# Mutating a nanobody against a Gordonia DUF4333 domain-containing protein

The target was a DUF4333 domain-containing protein from Gordonia.

Target sequence: MRARIAGGIAAAAVVFAGLTGCSVEASVGGKSVSKSELETKAKAALQPQVNVTFDEFRCQGGLELKTGKTQQCAIQFNNQWQIVNVTATDDDGKFNVKTVPGIVPQPEWAK

Starting nanobody, numbered sequentially along the chain: QVQLQESGGGLVQPGGSLRLSCAASGTISLGLLMGWYRQAPGKERELVASIELFGSTDYAESVEGRFTISRDNVKNTLYLQMNSLKPEDTAMYYCRDESSKSWGQGTQVTVSS

Predicted starting complex, target first:
């Protein structure tokens, strides 16, 4: 059964927890994006996928906008944390924002 | 804290279906991870199914393919669709918000001819 919050182009949860998580694309200008801009843009890309407001959205750092570069972020919702991976998908400012199924302890870099 | 209230239990014949609901209220929405548990007489409470905010699910082997967990984050309601019910599914069913560790009061499901 398709998860109702992962509709559209995002991957739907389907499995014994085997779904790849929600995946959406976002874009920014420039050759890199700061930590705070990444947090803002990645959150804005994910927020419409659910009808609730995240408590926090934190990234470990910024992102170089070169295909294949990655950054780890996390959301906090109701005192639980979930990892969000960000990957540059071209050299022109596009990046993918993908949740990683599962709950994790608060990341050290989000403290 | 989240207050959870289950409904939809009842008596059903083998092979039948029921849909359980769990309404969350209070100052917060459903948690990131929600679960349905059950406890049969004389047994320990066991996880039946769980679902994350973005829809990733997990099922106990005994119910996979027959039960479907879902959530409505607008209504703050968790569901368990139970199909092809068997006598061994008879139990008190509880919802749980894994972040607050809050339990509902339970709803009885009895599968009997």
């Amino acid at each position: 059964m398709r998860a109702r919050i992962a509709g559209g182009i995002a991957a739907a949860a389907v499995v014994f927890a085997g779904l790849t998580g929600c995946s959406v694309e976002a874009s920014v200008g420039g050759k890199s994006v700061s930590k705070s801009e990444l947090e803002t843009k990645a959150k804005a890309a994910l927020q419409p996928q659910v009808n609730v407001t995240f408590d926090e959205f934190r990234c470990q750092g910024g992102l170089e906008l070169k295909t294949g570069k990655t950054q780890q972020c996390a959301i906090q919702f109701n005192n639980q944390w979930q990892i969000v991976n960000v990957t540059a998908t071209d050299d022109d400012g596009k990046f993918n924002v993908k949740t990683v199924p599962g709950i994790v302890p608060q990341p050290e870099w989000a403290k | 804290q989240v207050q959870l209230q289950e409904s939809g239990g009842g008596l059903v014949q083998p092979g039948g279906s029921l849909r359980l609901s769990c309404a969350a209220s209070g100052t917060i929405s459903l948690g990131l991870l929600m679960g349905w548990y059950r406890q049969a007489p004389g047994k320990e409470r066991e996880l039946v199914a769980s679902i994350e905010l973005f829809g990733s699910t997990d099922y106990a082997e005994s119910v996979e393919g027959r039960f479907t967990i879902s959530r409505d984050n607008v209504k703050n309601t968790l569901y368990l669709q139970m199909n092809s019910l068997k006598p061994e599914d008879t139990a008190m069913y509880y919802c749980r918000d894994e972040s607050s560790k809050s339990w509902g009061q339970g709803t009885q499901v009895t599968v009997s001819s």

All structures and binding effects described here were computed, and none was measured.

## Design 1: Leu32Ser/Gly55Trp

Leu32Ser/Gly55Trp was predicted to bind more weakly than the starting nanobody and was discarded. In CDR1, Leu32 had rested against target Phe77, Gln80 and Gln82, with a backbone hydrogen bond to Gln80, while Gly55 in CDR2 had no stable partner. The mutant could not be placed reliably, so either lost hydrophobic surface or added bulk could have been responsible.

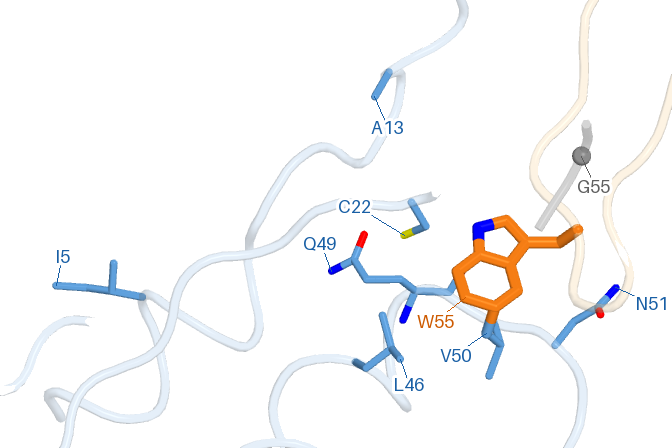
Gly55Trp near target Cys22, Leu46, Gln49 and Val50, with the old residue in gray, the new side chain in orange and target residues in blue. Dashes in these pictures mark polar contacts in a single prediction; the text goes by what most predictions agree on, which may be fewer bonds.

## Design 2: Leu53Arg/Phe54Tyr

The CDR2 pair Leu53Arg/Phe54Tyr was predicted to be harmful and was dropped. Binder Leu53 had contacted target Val50, Val52 and Phe77, and binder Phe54 had sat among target Cys22, Val50, Phe54, Ile75 and Thr99. A charge and a hydroxyl plausibly suited this largely nonpolar patch poorly, although no dependable model of the complex emerged.

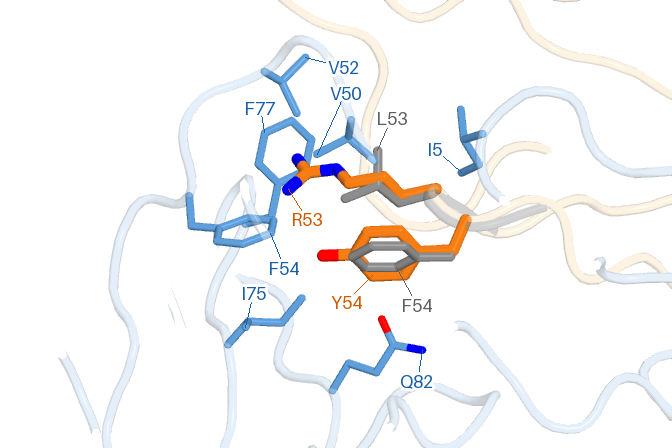
Leu53Arg/Phe54Tyr laid onto the earlier pose, with target Val50, Val52, Phe54, Ile75 and Phe77.

## Design 3: Leu30Phe/Leu33Thr

With Leu30Phe/Leu33Thr in CDR1, predicted binding was weaker, and both leucines stayed. Their backbones had hydrogen-bonded to target Asn78 and Gln80, respectively, and Leu33 had also met target Ile103. The new side chains may have disturbed the loop's shape, but the mutant's position was too uncertain to tell.

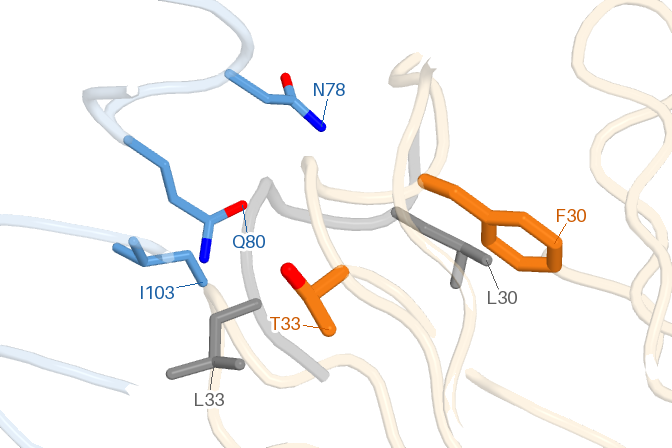
Leu30Phe/Leu33Thr with target Asn78, Gln80 and Ile103.

## Design 4: Thr57Ile

Thr57Ile was predicted to be harmless but offered no gain, so it was not retained. The CDR2 threonine had grazed target Val15 and Ala17, whereas isoleucine lay against target Leu19. An extra hydrophobic contact here was apparently not enough to matter.

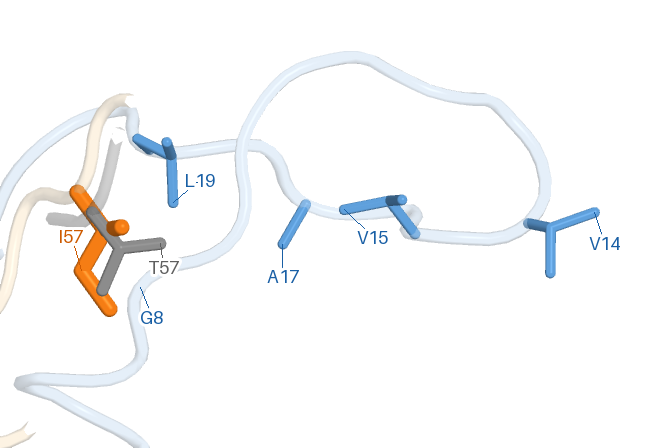
Thr57Ile with target Val15, Ala17 and Leu19.

## Design 5: Gly31Ser/Glu52Val

Gly31Ser/Glu52Val weakened predicted binding, leaving the starting nanobody as the best design so far. Gly31 in CDR1 had brushed target Phe77, Asn78 and Gln80. Glu52 in CDR2 had contacted target Pro101 and Gly102 and hydrogen-bonded to the latter's backbone. A valine side chain cannot make that bond, and serine restricts the backbone more than glycine, but without a reliable model neither explanation could be singled out.

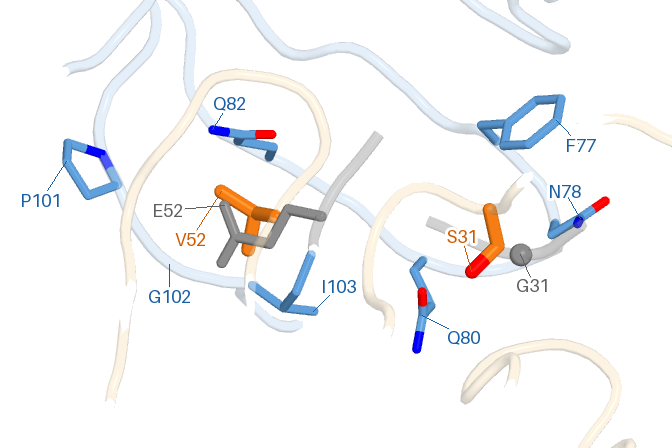
Gly31Ser/Glu52Val with target Phe77, Asn78, Gln80, Pro101 and Gly102.

## Design 6: Ser50Gly

The CDR2 mutant Ser50Gly was predicted to bind more tightly and became the best design so far. Serine had made no consistent contact, and glycine only skimmed target Phe16 and Leu19, but the nanobody shifted. Binder Leu33 gained target Val14 and Phe16, and framework Leu47 also reached Phe16.

In exchange, binder Glu52 lost its contact with target Pro101 and its bond to Gly102, and binder Leu53 left target Val50. Removing a side chain probably made room for the target's hydrophobic loop around Phe16.

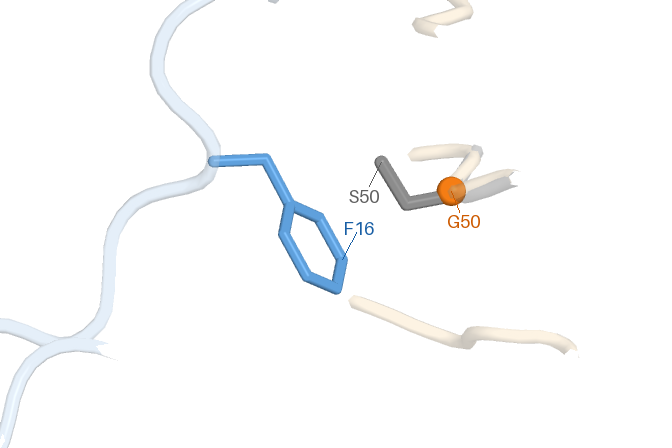
Ser50Gly beside target Phe16, with the old binder laid onto the new pose.

## Design 7: Leu32Phe

Leu32Phe left predicted binding about level with design 6 and was not adopted. The ring preserved leucine's contacts with target Phe77, Gln80 and Ile103 and added Ile75, Trp81 and Gln82, while the backbone bond to Gln80 survived. The nanobody also moved, so that its Leu53 gained target Val52 and its Leu33 lost target Val14. These changes may have offset one another.

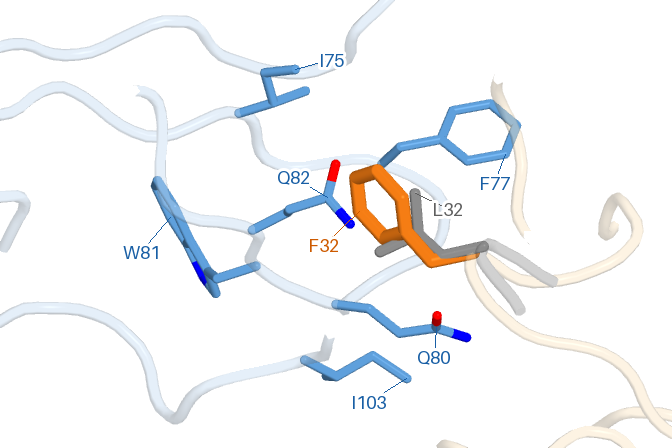
Leu32Phe with target Ile75, Phe77, Gln80, Trp81, Gln82 and Ile103.

## Design 8: Ser56Asn/Asp58Asn

Ser56Asn/Asp58Asn in CDR2 was predicted to be harmful, so design 6 stood. Ser56 had hydrogen-bonded to both the backbone and side chain of target Thr20; asparagine kept only the backbone bond while touching Thr20 and Gly21. Binder Asn58 contacted target Gly18 and Leu19 but lacked aspartate's bond to the Gly18 backbone. Framework Asn73 also lost target Val52. The new contacts apparently failed to repay these losses.

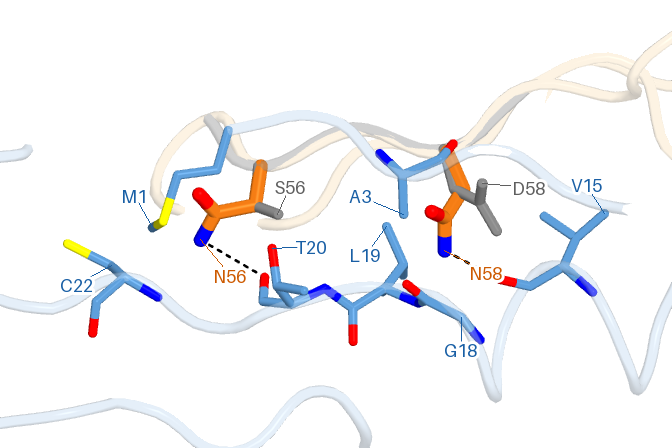
Ser56Asn/Asp58Asn with target Gly18, Leu19 and Thr20, the old binder laid onto the new pose.

## Design 9: Ser99His/Ser100Tyr

Ser99His/Ser100Tyr in CDR3 was predicted to be helpful and was carried forward with Gly50. His99 stayed against target Gln80 but gave up serine's hydrogen bond to it and the contact with target Ile103. Tyr100 lightly touched target Asn78, Asn79 and Gln80, where serine had had no regular partner, and binder Leu53 gained target Val52. These modest changes did not clearly explain the improvement.

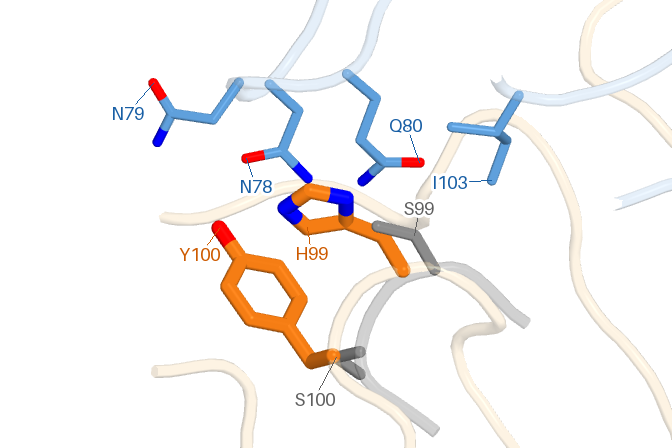
Ser99His/Ser100Tyr with target Asn78, Asn79, Gln80 and Ile103.

## Design 10: Leu32Ile/Gly50Asp

Predicted binding was weaker for Leu32Ile/Gly50Asp than for design 9, and the pair was rejected. Ile32 retained leucine's contacts and added target Ile103. Asp50 formed a salt bridge with target Arg4, and binder Glu52 gained hydrogen bonds to target Gln82 and Gly102. However, binder Leu33 lost target Val14, Phe16 and Ile103, suggesting that polar gains could not replace hydrophobic packing.

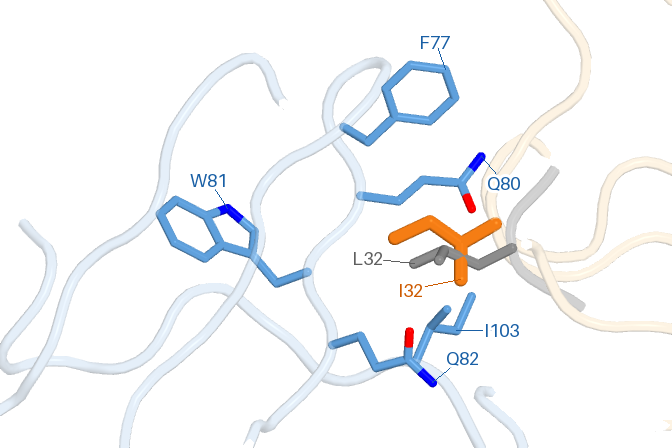
Leu32Ile with target Phe77, Gln80, Trp81, Gln82 and Ile103.

## Design 11: Gly50Ile/Phe54Met

Gly50Ile/Phe54Met was predicted to bind more weakly and was set aside. Ile50 pressed against target Phe16 and Leu19, but binder Leu47, Leu33 and Leu53 lost target Phe16, Val14 and Val52, respectively. Binder Met54 reached target Leu46 while giving up Ile75 and Thr99. Crowding at position 50, loss of the ring at 54, or both could have accounted for the result.

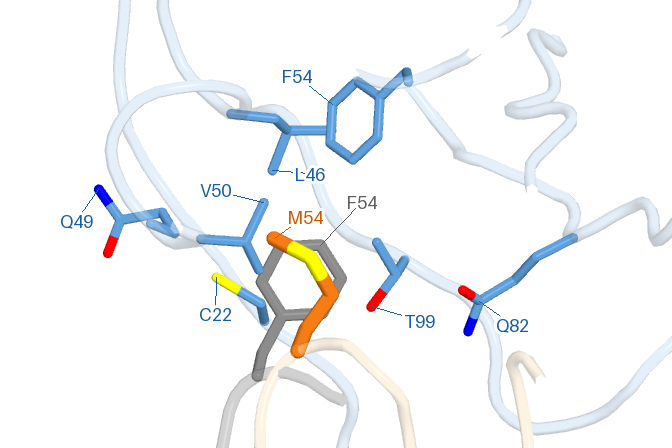
Binder Phe54Met with target Cys22, Leu46, Gln49, Val50, Phe54 and Thr99.

## Design 12: Gly50Ser

The reversion Gly50Ser was predicted to be harmful, so glycine remained. Serine contacted target Phe16 directly, yet binder Leu33 lost target Val14 and binder Leu53 lost target Val52. Together with design 6, this suggested that even a small side chain here interfered with the fit elsewhere.

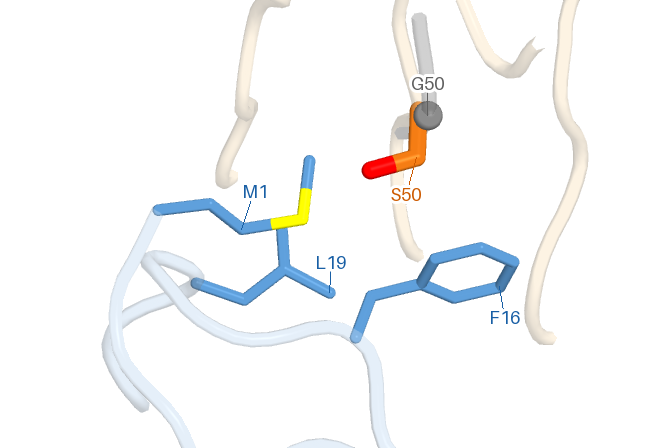
Gly50Ser with target Met1, Phe16 and Leu19.

## Design 13: Ile51Phe

Ile51Phe made predicted binding far weaker and was discarded. This CDR2 isoleucine had only marginal contact with target Phe16, and the mutant had no trustworthy placement. Direct contacts did not explain so large a loss; the ring may have disrupted the nanobody's own packing beneath the loop.

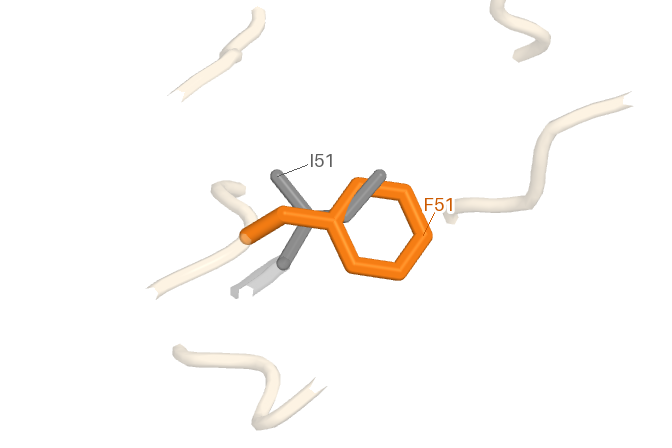
Ile51Phe, with no target residue close enough to be drawn.

## Design 14: Leu33Tyr/His99Gln

Leu33Tyr/His99Gln was predicted to bind much more weakly, and design 9 remained the best design so far. Tyr33 lost target Val14 and Phe16, reached Leu19, Pro101 and Gly102, and hydrogen-bonded to Gln82 and the Gly102 backbone. Binder Gln99 added a hydrogen bond to target Gln80, while binder Leu53 lost target Val52. As in design 10, leucine's hydrophobic contacts seemed worth more than new hydrogen bonds, although neither mutation was tested alone.

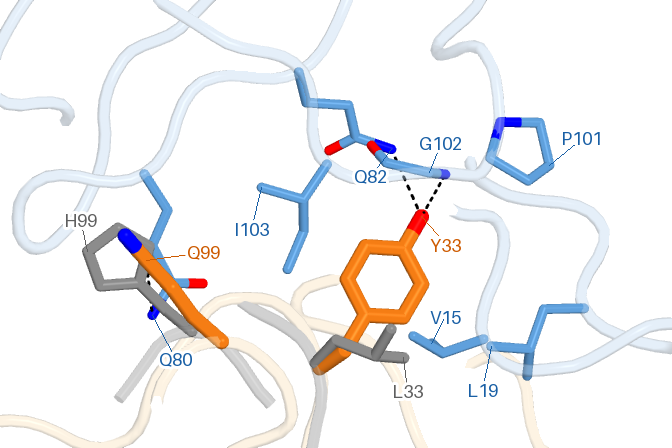
Leu33Tyr/His99Gln with target Val15, Leu19, Gln80, Gln82 and Gly102.

## Design 15: Leu32Phe/Asp58Met

With Leu32Phe/Asp58Met, predicted binding was stronger than for design 9, and both mutations were kept. Phe32 added target Ile75 to leucine's contacts. Met58 stayed against target Met1 and exchanged aspartate's contact and hydrogen bond with Gly18 for nonpolar contacts with Phe16 and Leu19. Binder Glu52 also gained a hydrogen bond to target Gln82. The neutral result of design 7 hinted that methionine mattered more, but that design had a different CDR3, and Asp58Met was never isolated.

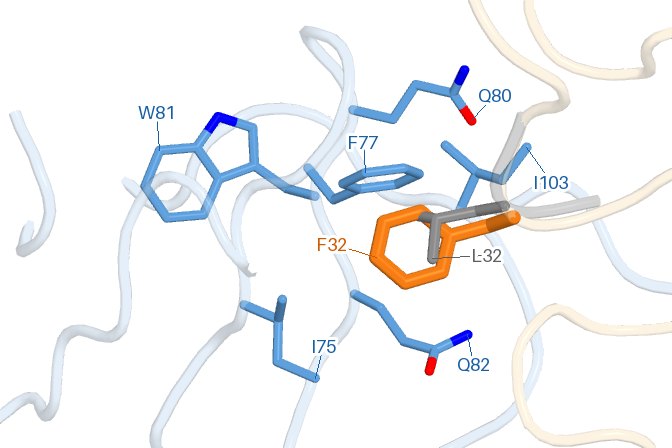
Leu32Phe among target Ile75, Phe77, Gln80, Trp81 and Gln82.

## Design 16: Phe54Leu

Binder Phe54Leu was predicted to be very harmful relative to design 15 and was rejected. Leucine still met target Gln49, Val50, Phe54 and Thr99 but no longer reached Cys22 or Ile75. Binder Phe32 lost target Trp81, binder Leu53 lost target Val52, and binder Ser56 lost its bond to the target Thr20 side chain. New hydrogen bonds to target Asn78 and Gly102 did not compensate. The aromatic ring probably filled this site in a way that the smaller leucine could not.

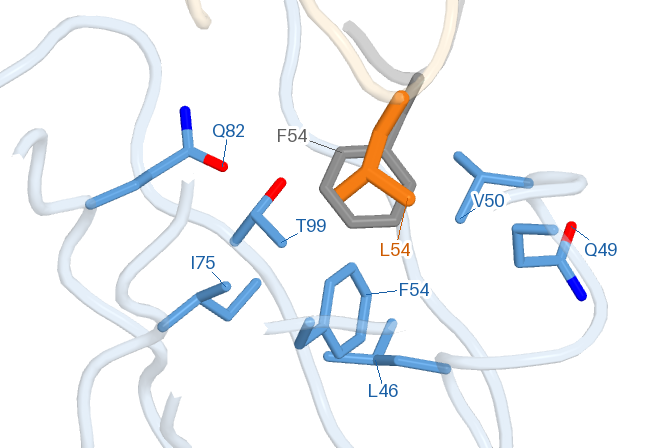
Binder Phe54Leu with target Gln49, Val50, Phe54, Ile75 and Thr99.

## The resulting nanobody and the target's preferences

Design 15 was the best overall. It carried Leu32Phe/Ser50Gly/Asp58Met/Ser99His/Ser100Tyr and was predicted to bind far more tightly than the starting nanobody, through a confidently modelled interface.

Final sequence: QVQLQESGGGLVQPGGSLRLSCAASGTISLGFLMGWYRQAPGKERELVAGIELFGSTMYAESVEGRFTISRDNVKNTLYLQMNSLKPEDTAMYYCRDEHYKSWGQGTQVTVSS

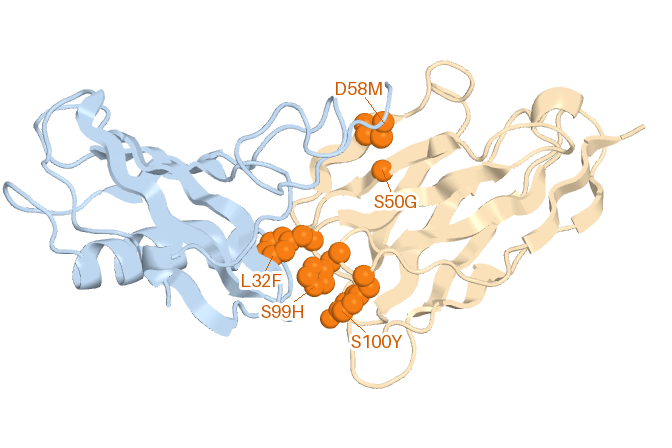
The final complex, with the target in pale blue, the binder in pale orange and side chains that differ from the start as orange spheres.

The predictions favored a largely hydrophobic interface. Binder position 54 did best with phenylalanine against target Cys22, Val50, Phe54 and Ile75, while binder Leu53 and a leucine or phenylalanine at 32 covered target Phe77. Binder Leu33, Leu47 and Met58 gathered around target Phe16, with glycine at 50 apparently leaving the necessary room. Hydrogen bonds came from the backbones of binder Ser29 and Phe32 and from Glu52 and Ser56, and His99 and Tyr100 were favored as a pair near target Gln80.

The predictions disfavored every side chain tried at binder position 50, phenylalanine at 51 and leucine at 54. Less directly, the paired mutations argued against polar replacements for the leucines at 32, 33 and 53, and against trading hydrophobic contact with target Phe16 for extra hydrogen bonds or a salt bridge.